The target is a Methylobacterium protein of unassigned function, or possibly one domain of it.

Target sequence: MCHRLQILIALTLFAFPVQAAGPGRQATGIFERKEDGYEQGVVVKASGASGYVAEFSVGSRGCGGGVTMKGRSTGPRTILFSKTENGQTCRIMARYSPDLRSVALEEDGCLAWHGASCEFQGTLTRKGR

The binder is an antibody Fv, made of VH and VL.

Starting design: VH: QVQLVQSGAEVKKPGASVKVSCKAFGYTFLKYNIHWVRQAPGQGLEWVGWITPAVGFTNYAQKFQGRVTMTRDTSISTAYMELSRLRSDDTAVYYCARNDEYTLYFDIWGQGTMVTVSS VL: DIQMTQSPSSVSASVGDRVTIACRASESIKNDLNWYQQRPGKAPQLLIYASNKLHSGVPSRFSGSGSGTDFTLTINSLQPEDFATYYCQQAGLLHFTFGGGTKLEIK

Predicted structure:
Amino acid sequence: MCHRLQILIALTLFAFPVQAAGPGRQATGIFERKEDGYEQGVVVKASGASGYVAEFSVGSRGCGGGVTMKGRSTGPRTILFSKTENGQTCRIMARYSPDLRSVALEEDGCLAWHGASCEFQGTLTRKGR
Amino acid sequence: QVQLVQSGAEVKKPGASVKVSCKAFGYTFLKYNIHWVRQAPGQGLEWVGWITPAVGFTNYAQKFQGRVTMTRDTSISTAYMELSRLRSDDTAVYYCARNDEYTLYFDIWGQGTMVTVSS
Amino acid sequence: DIQMTQSPSSVSASVGDRVTIACRASESIKNDLNWYQQRPGKAPQLLIYASNKLHSGVPSRFSGSGSGTDFTLTINSLQPEDFATYYCQQAGLLHFTFGGGTKLEIK
């Protein structure tokens, strides 16, 4: 009863899952990575009850880029941001550390939003507390 | 053959805005960044900021944050600098100059645009 | 922003003289230092990049040296066309900055 019913309930929930609770409002904030002549940043804000808006930036001495994108959680510590403009789609997956003090960014399709020698991809640390 | 040609001199009153253009000739506009540098009469060079023509990314000197906007029109190989809420100490010659993302030196400069702000 | 301190602010010299101009950065910029010449009423022109490399067409009497925070521009055997203002410019950080300039005048 319990194991088989929980499996059937879990499979039913898996077949049409409730959106997993994301990292919450603690995911919001300013995250950055600064090296000699190379800086990356993201400002994450809440947008509505369950969404996010983030402003991504990268800058070097000869390269730069920026994009503001809407995001939705894809897991307890993950947010997928995306934007489509002029037929090009930029995606950035944000993977938070367990304590939400850092975020690893992986980009796909974002070359229309930054130069060739810089990228949004990187691991950024929360600024402040 | 390679050159940057800027718009003509401007006379403005305090509180107005000015928009200076910089048209590129003889090279691939998207491969080089455009910087803006100004020089008040009798003074030194002051970096204002830059734009990436391919993406439209901008970076401004802290002094000009909130008053300067840099744009470009890639279809006519032209960059623009707009400075708002003008003051008398914005009176200067405004230069555009190019660099590429790897060498970082300004090898080609526009002829300069005199902007005079007077009441 | 990095502060670039250039000295002297002016210098008087004669044709044939050797002139040295100094530039100091408030923090290390490695060798990412450029020098420009500006003649009266003209746009600046690149002389030296990466601290010590001559731009194409620049006479060999110009030379640059230094790294880190301290840099020099040297003009050997000054010519009449060299009377101009000289600027250093750092390219080591995100916000570029210029030195205050050195006006080279004929004595």

The site on the target centres on a glycine-rich stretch of strand and loop from Val58 to Gly65, flanked by Asp36 to Glu39 and by a helix and loop from Leu111 to Ser117. Numbering is sequential along each chain and follows no antibody scheme. All structures and binding effects described here are predicted by computation, and none is measured.

What happens with VH Phe57Tyr in CDR-H2, where the starting phenylalanine rests on target Gly64 and Gly65?

Result: The modelled interaction gets much stronger, and this design becomes the running best. Tyrosine keeps both contacts and adds target Gly59. Elsewhere, VH Trp50 gains contact with target Arg61, while VH Glu101 loses it with target Gly62. Glycines leave the backbone open to a flat ring, and the hydroxyl probably extends the ring's reach.

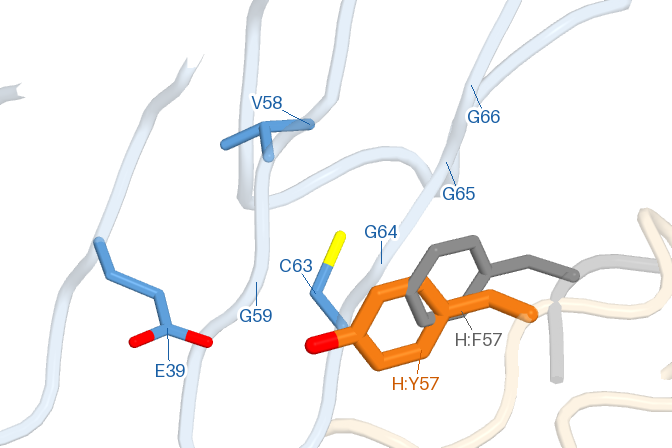
VH Phe57Tyr near target Gly59, Gly64 and Gly65, with the old side chain gray, the new one orange and target residues blue. These views use one predicted model apiece and draw its polar contacts as dashes; only those that persist from model to model count as bonds in the text.

VL Phe96, in CDR-L3, lies against target Arg61. How does Phe96Val fare?

Result: It comes out behind in the prediction. Valine makes no steady target contact, and VH Trp50 also loses Arg61, although VH Glu101 regains target Gly62. The smaller side chain may leave the arginine's surroundings less well filled.

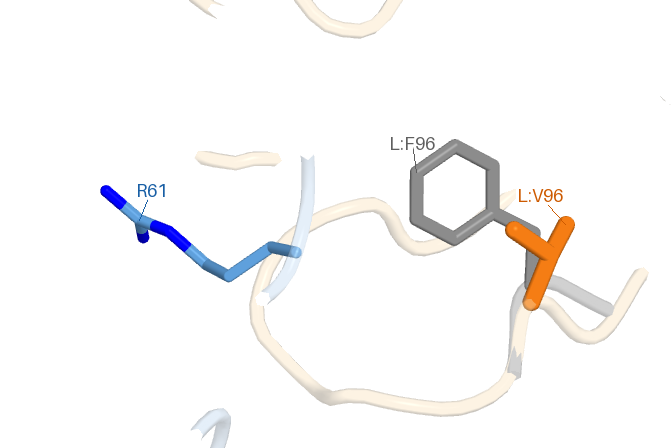
VL Phe96Val beside target Arg61.

What does VH Val55Thr do in CDR-H2, where valine touches target Trp113 and His114?

Result: The predicted loss is large. Threonine keeps both neighbours and adds target Gly65, and VH Glu101 touches target Gly62, so the contacts alone do not explain it. Threonine resembles valine in shape, which suggests a cost for partly burying a hydroxyl in place of a methyl.

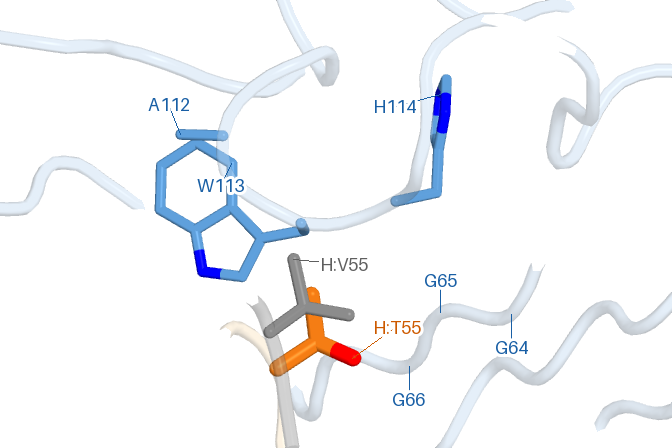
VH Val55Thr with target Gly65, Trp113 and His114.

In CDR-H1, VH Asn33 hydrogen-bonds to the backbone of target Gly62. What follows from Asn33Glu?

Result: The design is far inferior by the score. It cannot be placed confidently on the target, so its contacts are unknown. Glutamate is longer, charged and lacks the amide's hydrogen-bond donor, any of which could disrupt the link to the backbone.

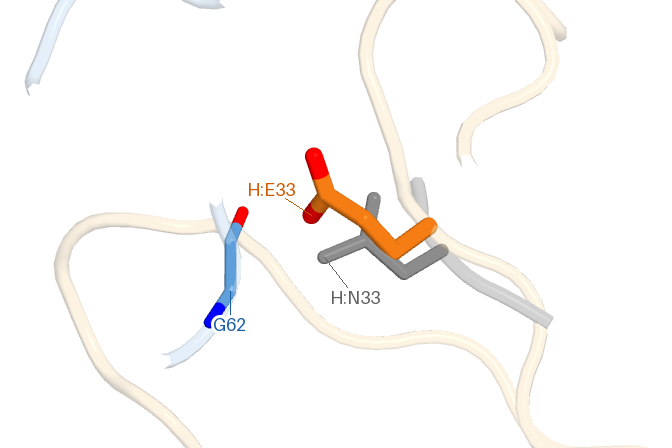
VH Asn33Glu next to target Gly62.

How does VH Asn33Pro, replacing the same partner of target Gly62, compare with the running best?

Result: It falls far behind in the prediction, again without a reliable binding geometry. Proline has no side-chain group for hydrogen bonding and may also distort the local backbone. Both mutations point to a need for a short polar amide here.

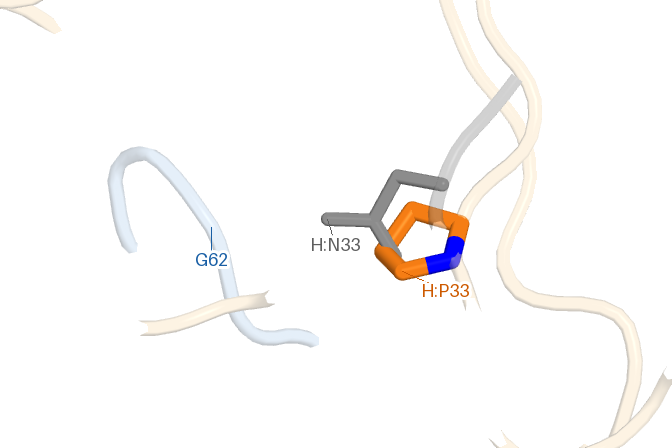
VH Asn33Pro next to target Gly62.

VH Glu101, in CDR-H3, touches target Cys63, Ala116 and Ser117, hydrogen-bonding to the backbone of the latter two and to the serine side chain. What is the effect of Glu101Ile?

Result: The modelled interaction gets much weaker, and the arrangement of the complex becomes uncertain. Isoleucine's side chain cannot accept hydrogen bonds, so it probably leaves this polar target loop without a partner.

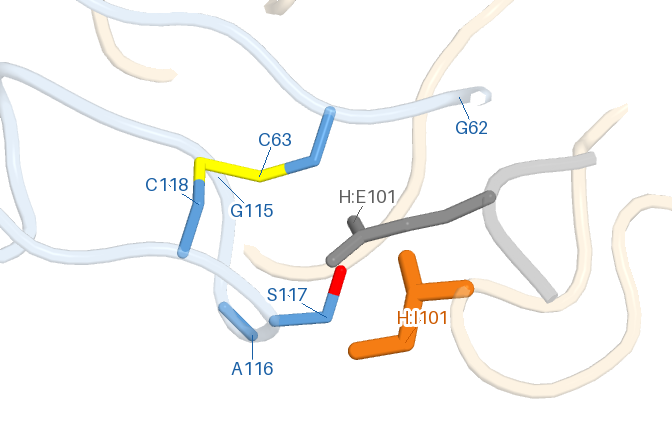
VH Glu101Ile among target Cys63, Ala116 and Ser117.

What about VH Trp50Ile in CDR-H2, where tryptophan covers target Arg61, Gly62 and Cys63?

Result: A large predicted loss follows. Isoleucine only grazes Arg61, and VL Leu94 loses target Gly37 and Glu39, though VH Glu101 picks up Gly62. A compact branched side chain apparently cannot span the loop as the broad ring does, and the disturbance seems to spread to VL.

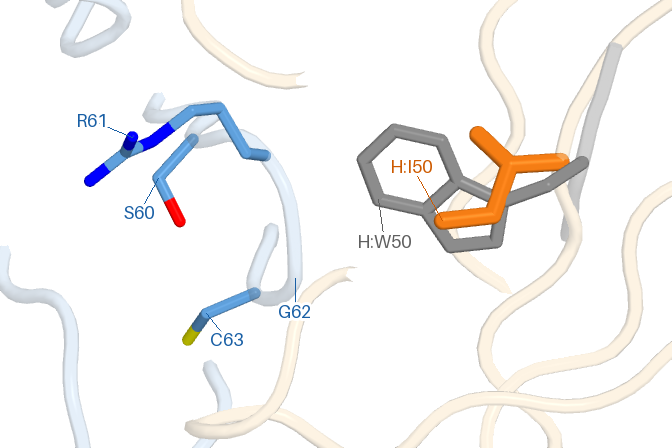
VH Trp50Ile facing target Ser60 through Cys63.

VH Ala54, in CDR-H2, has no consistent contact with the target. How does Ala54Lys fare?

Result: It comes out ahead in the prediction and joins VH Tyr57 in the running best. Lysine hydrogen-bonds to the backbone of target Leu111 and His114. Its long side chain probably delivers an amino group to carbonyl oxygens near the end of the helix, beyond alanine's reach.

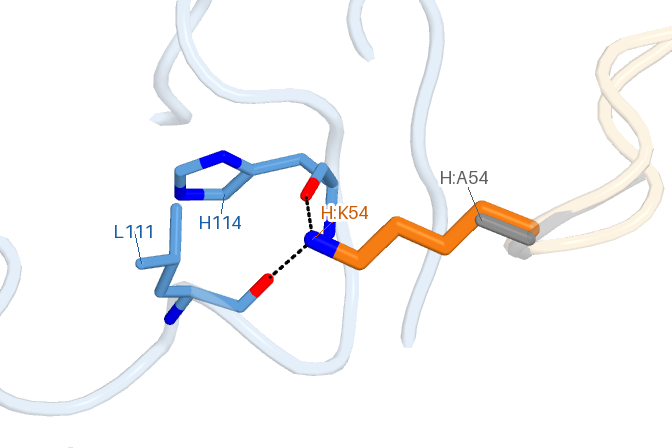
VH Ala54Lys with target Leu111 and His114.

What does VH Trp50Tyr do, when it replaces the tryptophan lying across target Arg61, Gly62 and Cys63?

Result: This design is inferior to the running best by the score. Tyrosine trades that packing for hydrogen bonds to the backbone of target Ser60 and Cys63. These appear not to repay the lost ring surface, although the predicted setback is milder than with isoleucine.

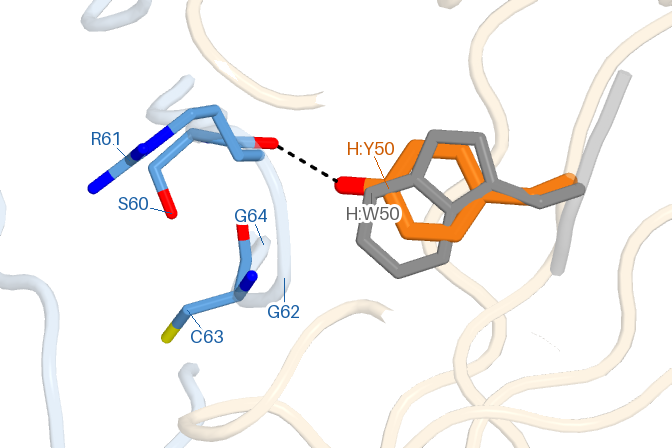
VH Trp50Tyr alongside target Ser60 through Gly64.

VH Tyr57 now sits over target Val58, Gly59, Gly64 and Gly65. What comes of Tyr57Gly?

Result: The design lands far behind in the prediction, with no dependable placement on the target. Glycine has no side chain to cover these strands, and it may also loosen CDR-H2. Taken with phenylalanine and tyrosine, it suggests that this flat patch rewards broad coverage.

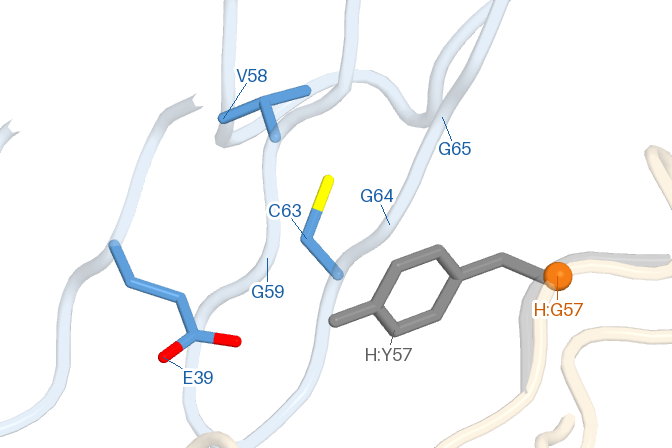
VH Tyr57Gly, laid onto the earlier design's pose, with target Val58, Gly59, Gly64 and Gly65.

How does VH Lys54Met compare, given that the lysine hydrogen-bonds to the backbone of target Leu111 and His114?

Result: The modelled interaction gets weaker. Methionine merely brushes those residues, and VH Trp50 loses contact with target Arg61. Methionine is long but, like alanine, has no side-chain donor, so lysine's advantage probably depends on its charged tip.

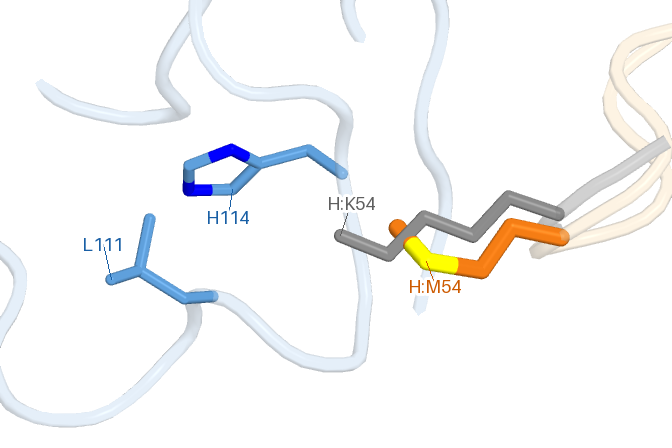
VH Lys54Met near target Leu111 and His114.

VH Glu101 now contacts target Gly62 and Cys63 as well as its hydrogen-bond partners, target Ala116 and Ser117. What happens with Glu101Ala?

Result: The predicted loss is large. Alanine retains only the Gly62 contact and none of the hydrogen bonds. Since small and bulky nonpolar replacements both fare poorly, the missing carboxylate is a likelier cause than crowding.

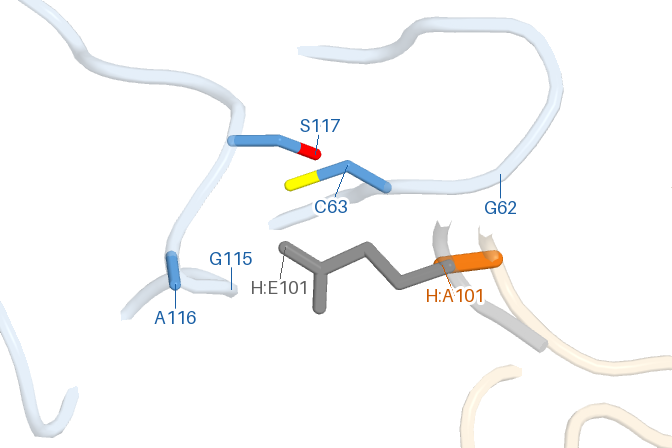
VH Glu101Ala with target Gly62, Cys63, Ala116 and Ser117.

In CDR-L3, VL Leu93 makes only glancing contact with target Asp36, Gly37 and Arg61. What is the effect of Leu93Ser?

Result: The design is superior by the score and becomes the running best. Serine just skims Arg61, and VL Phe96 no longer rests against that arginine, so the contacts offer no clear explanation. A small polar residue may suit this charged edge better than a poorly buried leucine.

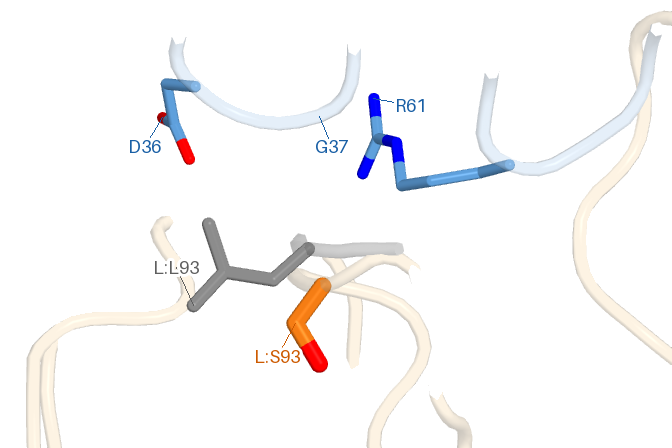
VL Leu93Ser near target Asp36, Gly37 and Arg61.

What follows from VH Leu104Gln in CDR-H3, where leucine leans on target Arg61?

Result: It comes out behind in the prediction. Glutamine still touches Arg61, and VL Phe96 regains its contact there, so no lost contact accounts for the outcome. Leucine may simply be the better match for the hydrocarbon part of the arginine.

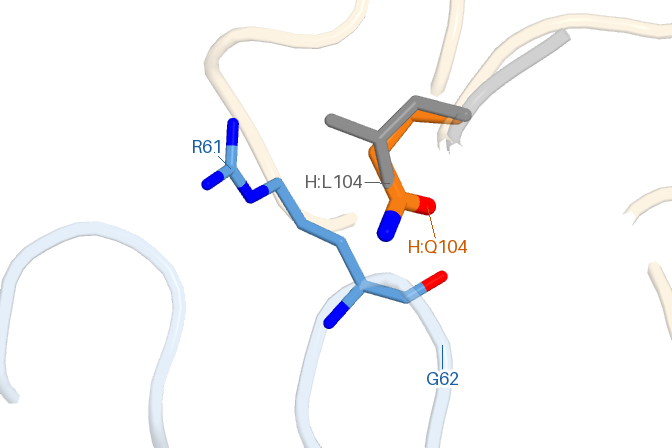
VH Leu104Gln beside target Arg61 and Gly62.

The best design overall carries VH Ala54Lys, VH Phe57Tyr and VL Leu93Ser. It is far superior to the start by the score, and its interface is predicted with confidence.

Final design: VH: QVQLVQSGAEVKKPGASVKVSCKAFGYTFLKYNIHWVRQAPGQGLEWVGWITPKVGYTNYAQKFQGRVTMTRDTSISTAYMELSRLRSDDTAVYYCARNDEYTLYFDIWGQGTMVTVSS VL: DIQMTQSPSSVSASVGDRVTIACRASESIKNDLNWYQQRPGKAPQLLIYASNKLHSGVPSRFSGSGSGTDFTLTINSLQPEDFATYYCQQAGSLHFTFGGGTKLEIK

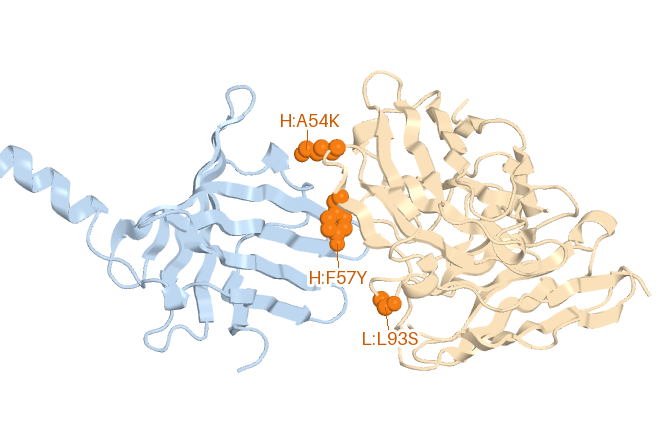
The whole final complex, with the target pale blue, the binder pale orange and the side chains that differ from the start as orange spheres.

The predictions favor a binder that meets this target's exposed backbone with broad rings and well-placed hydrogen bonds. The rings are tryptophan at VH 50, over target Arg61 to Cys63, and tyrosine at VH 57, over the glycine-rich strands. The hydrogen bonds run from VH Asn33 to target Gly62, from VH Glu101 to target Ala116 and Ser117, and from VH Lys54 to target Leu111 and His114.

Nonpolar side chains are favored at VH Val55, against target Trp113 and His114, and at VH Leu104, against target Arg61. That arginine also forms a salt bridge with VL Asp32 and a hydrogen bond with the backbone of VL Ala91, and it touches VL Leu94, though no design varies these positions. Nearby, serine is preferred to leucine at VL 93, and phenylalanine to valine at VL 96, even though the latter position's Arg61 contact is absent from the best design. The predictions argue against shrinking the rings, replacing the hydrogen-bonding side chains, or putting polar groups at VH 55 and VH 104.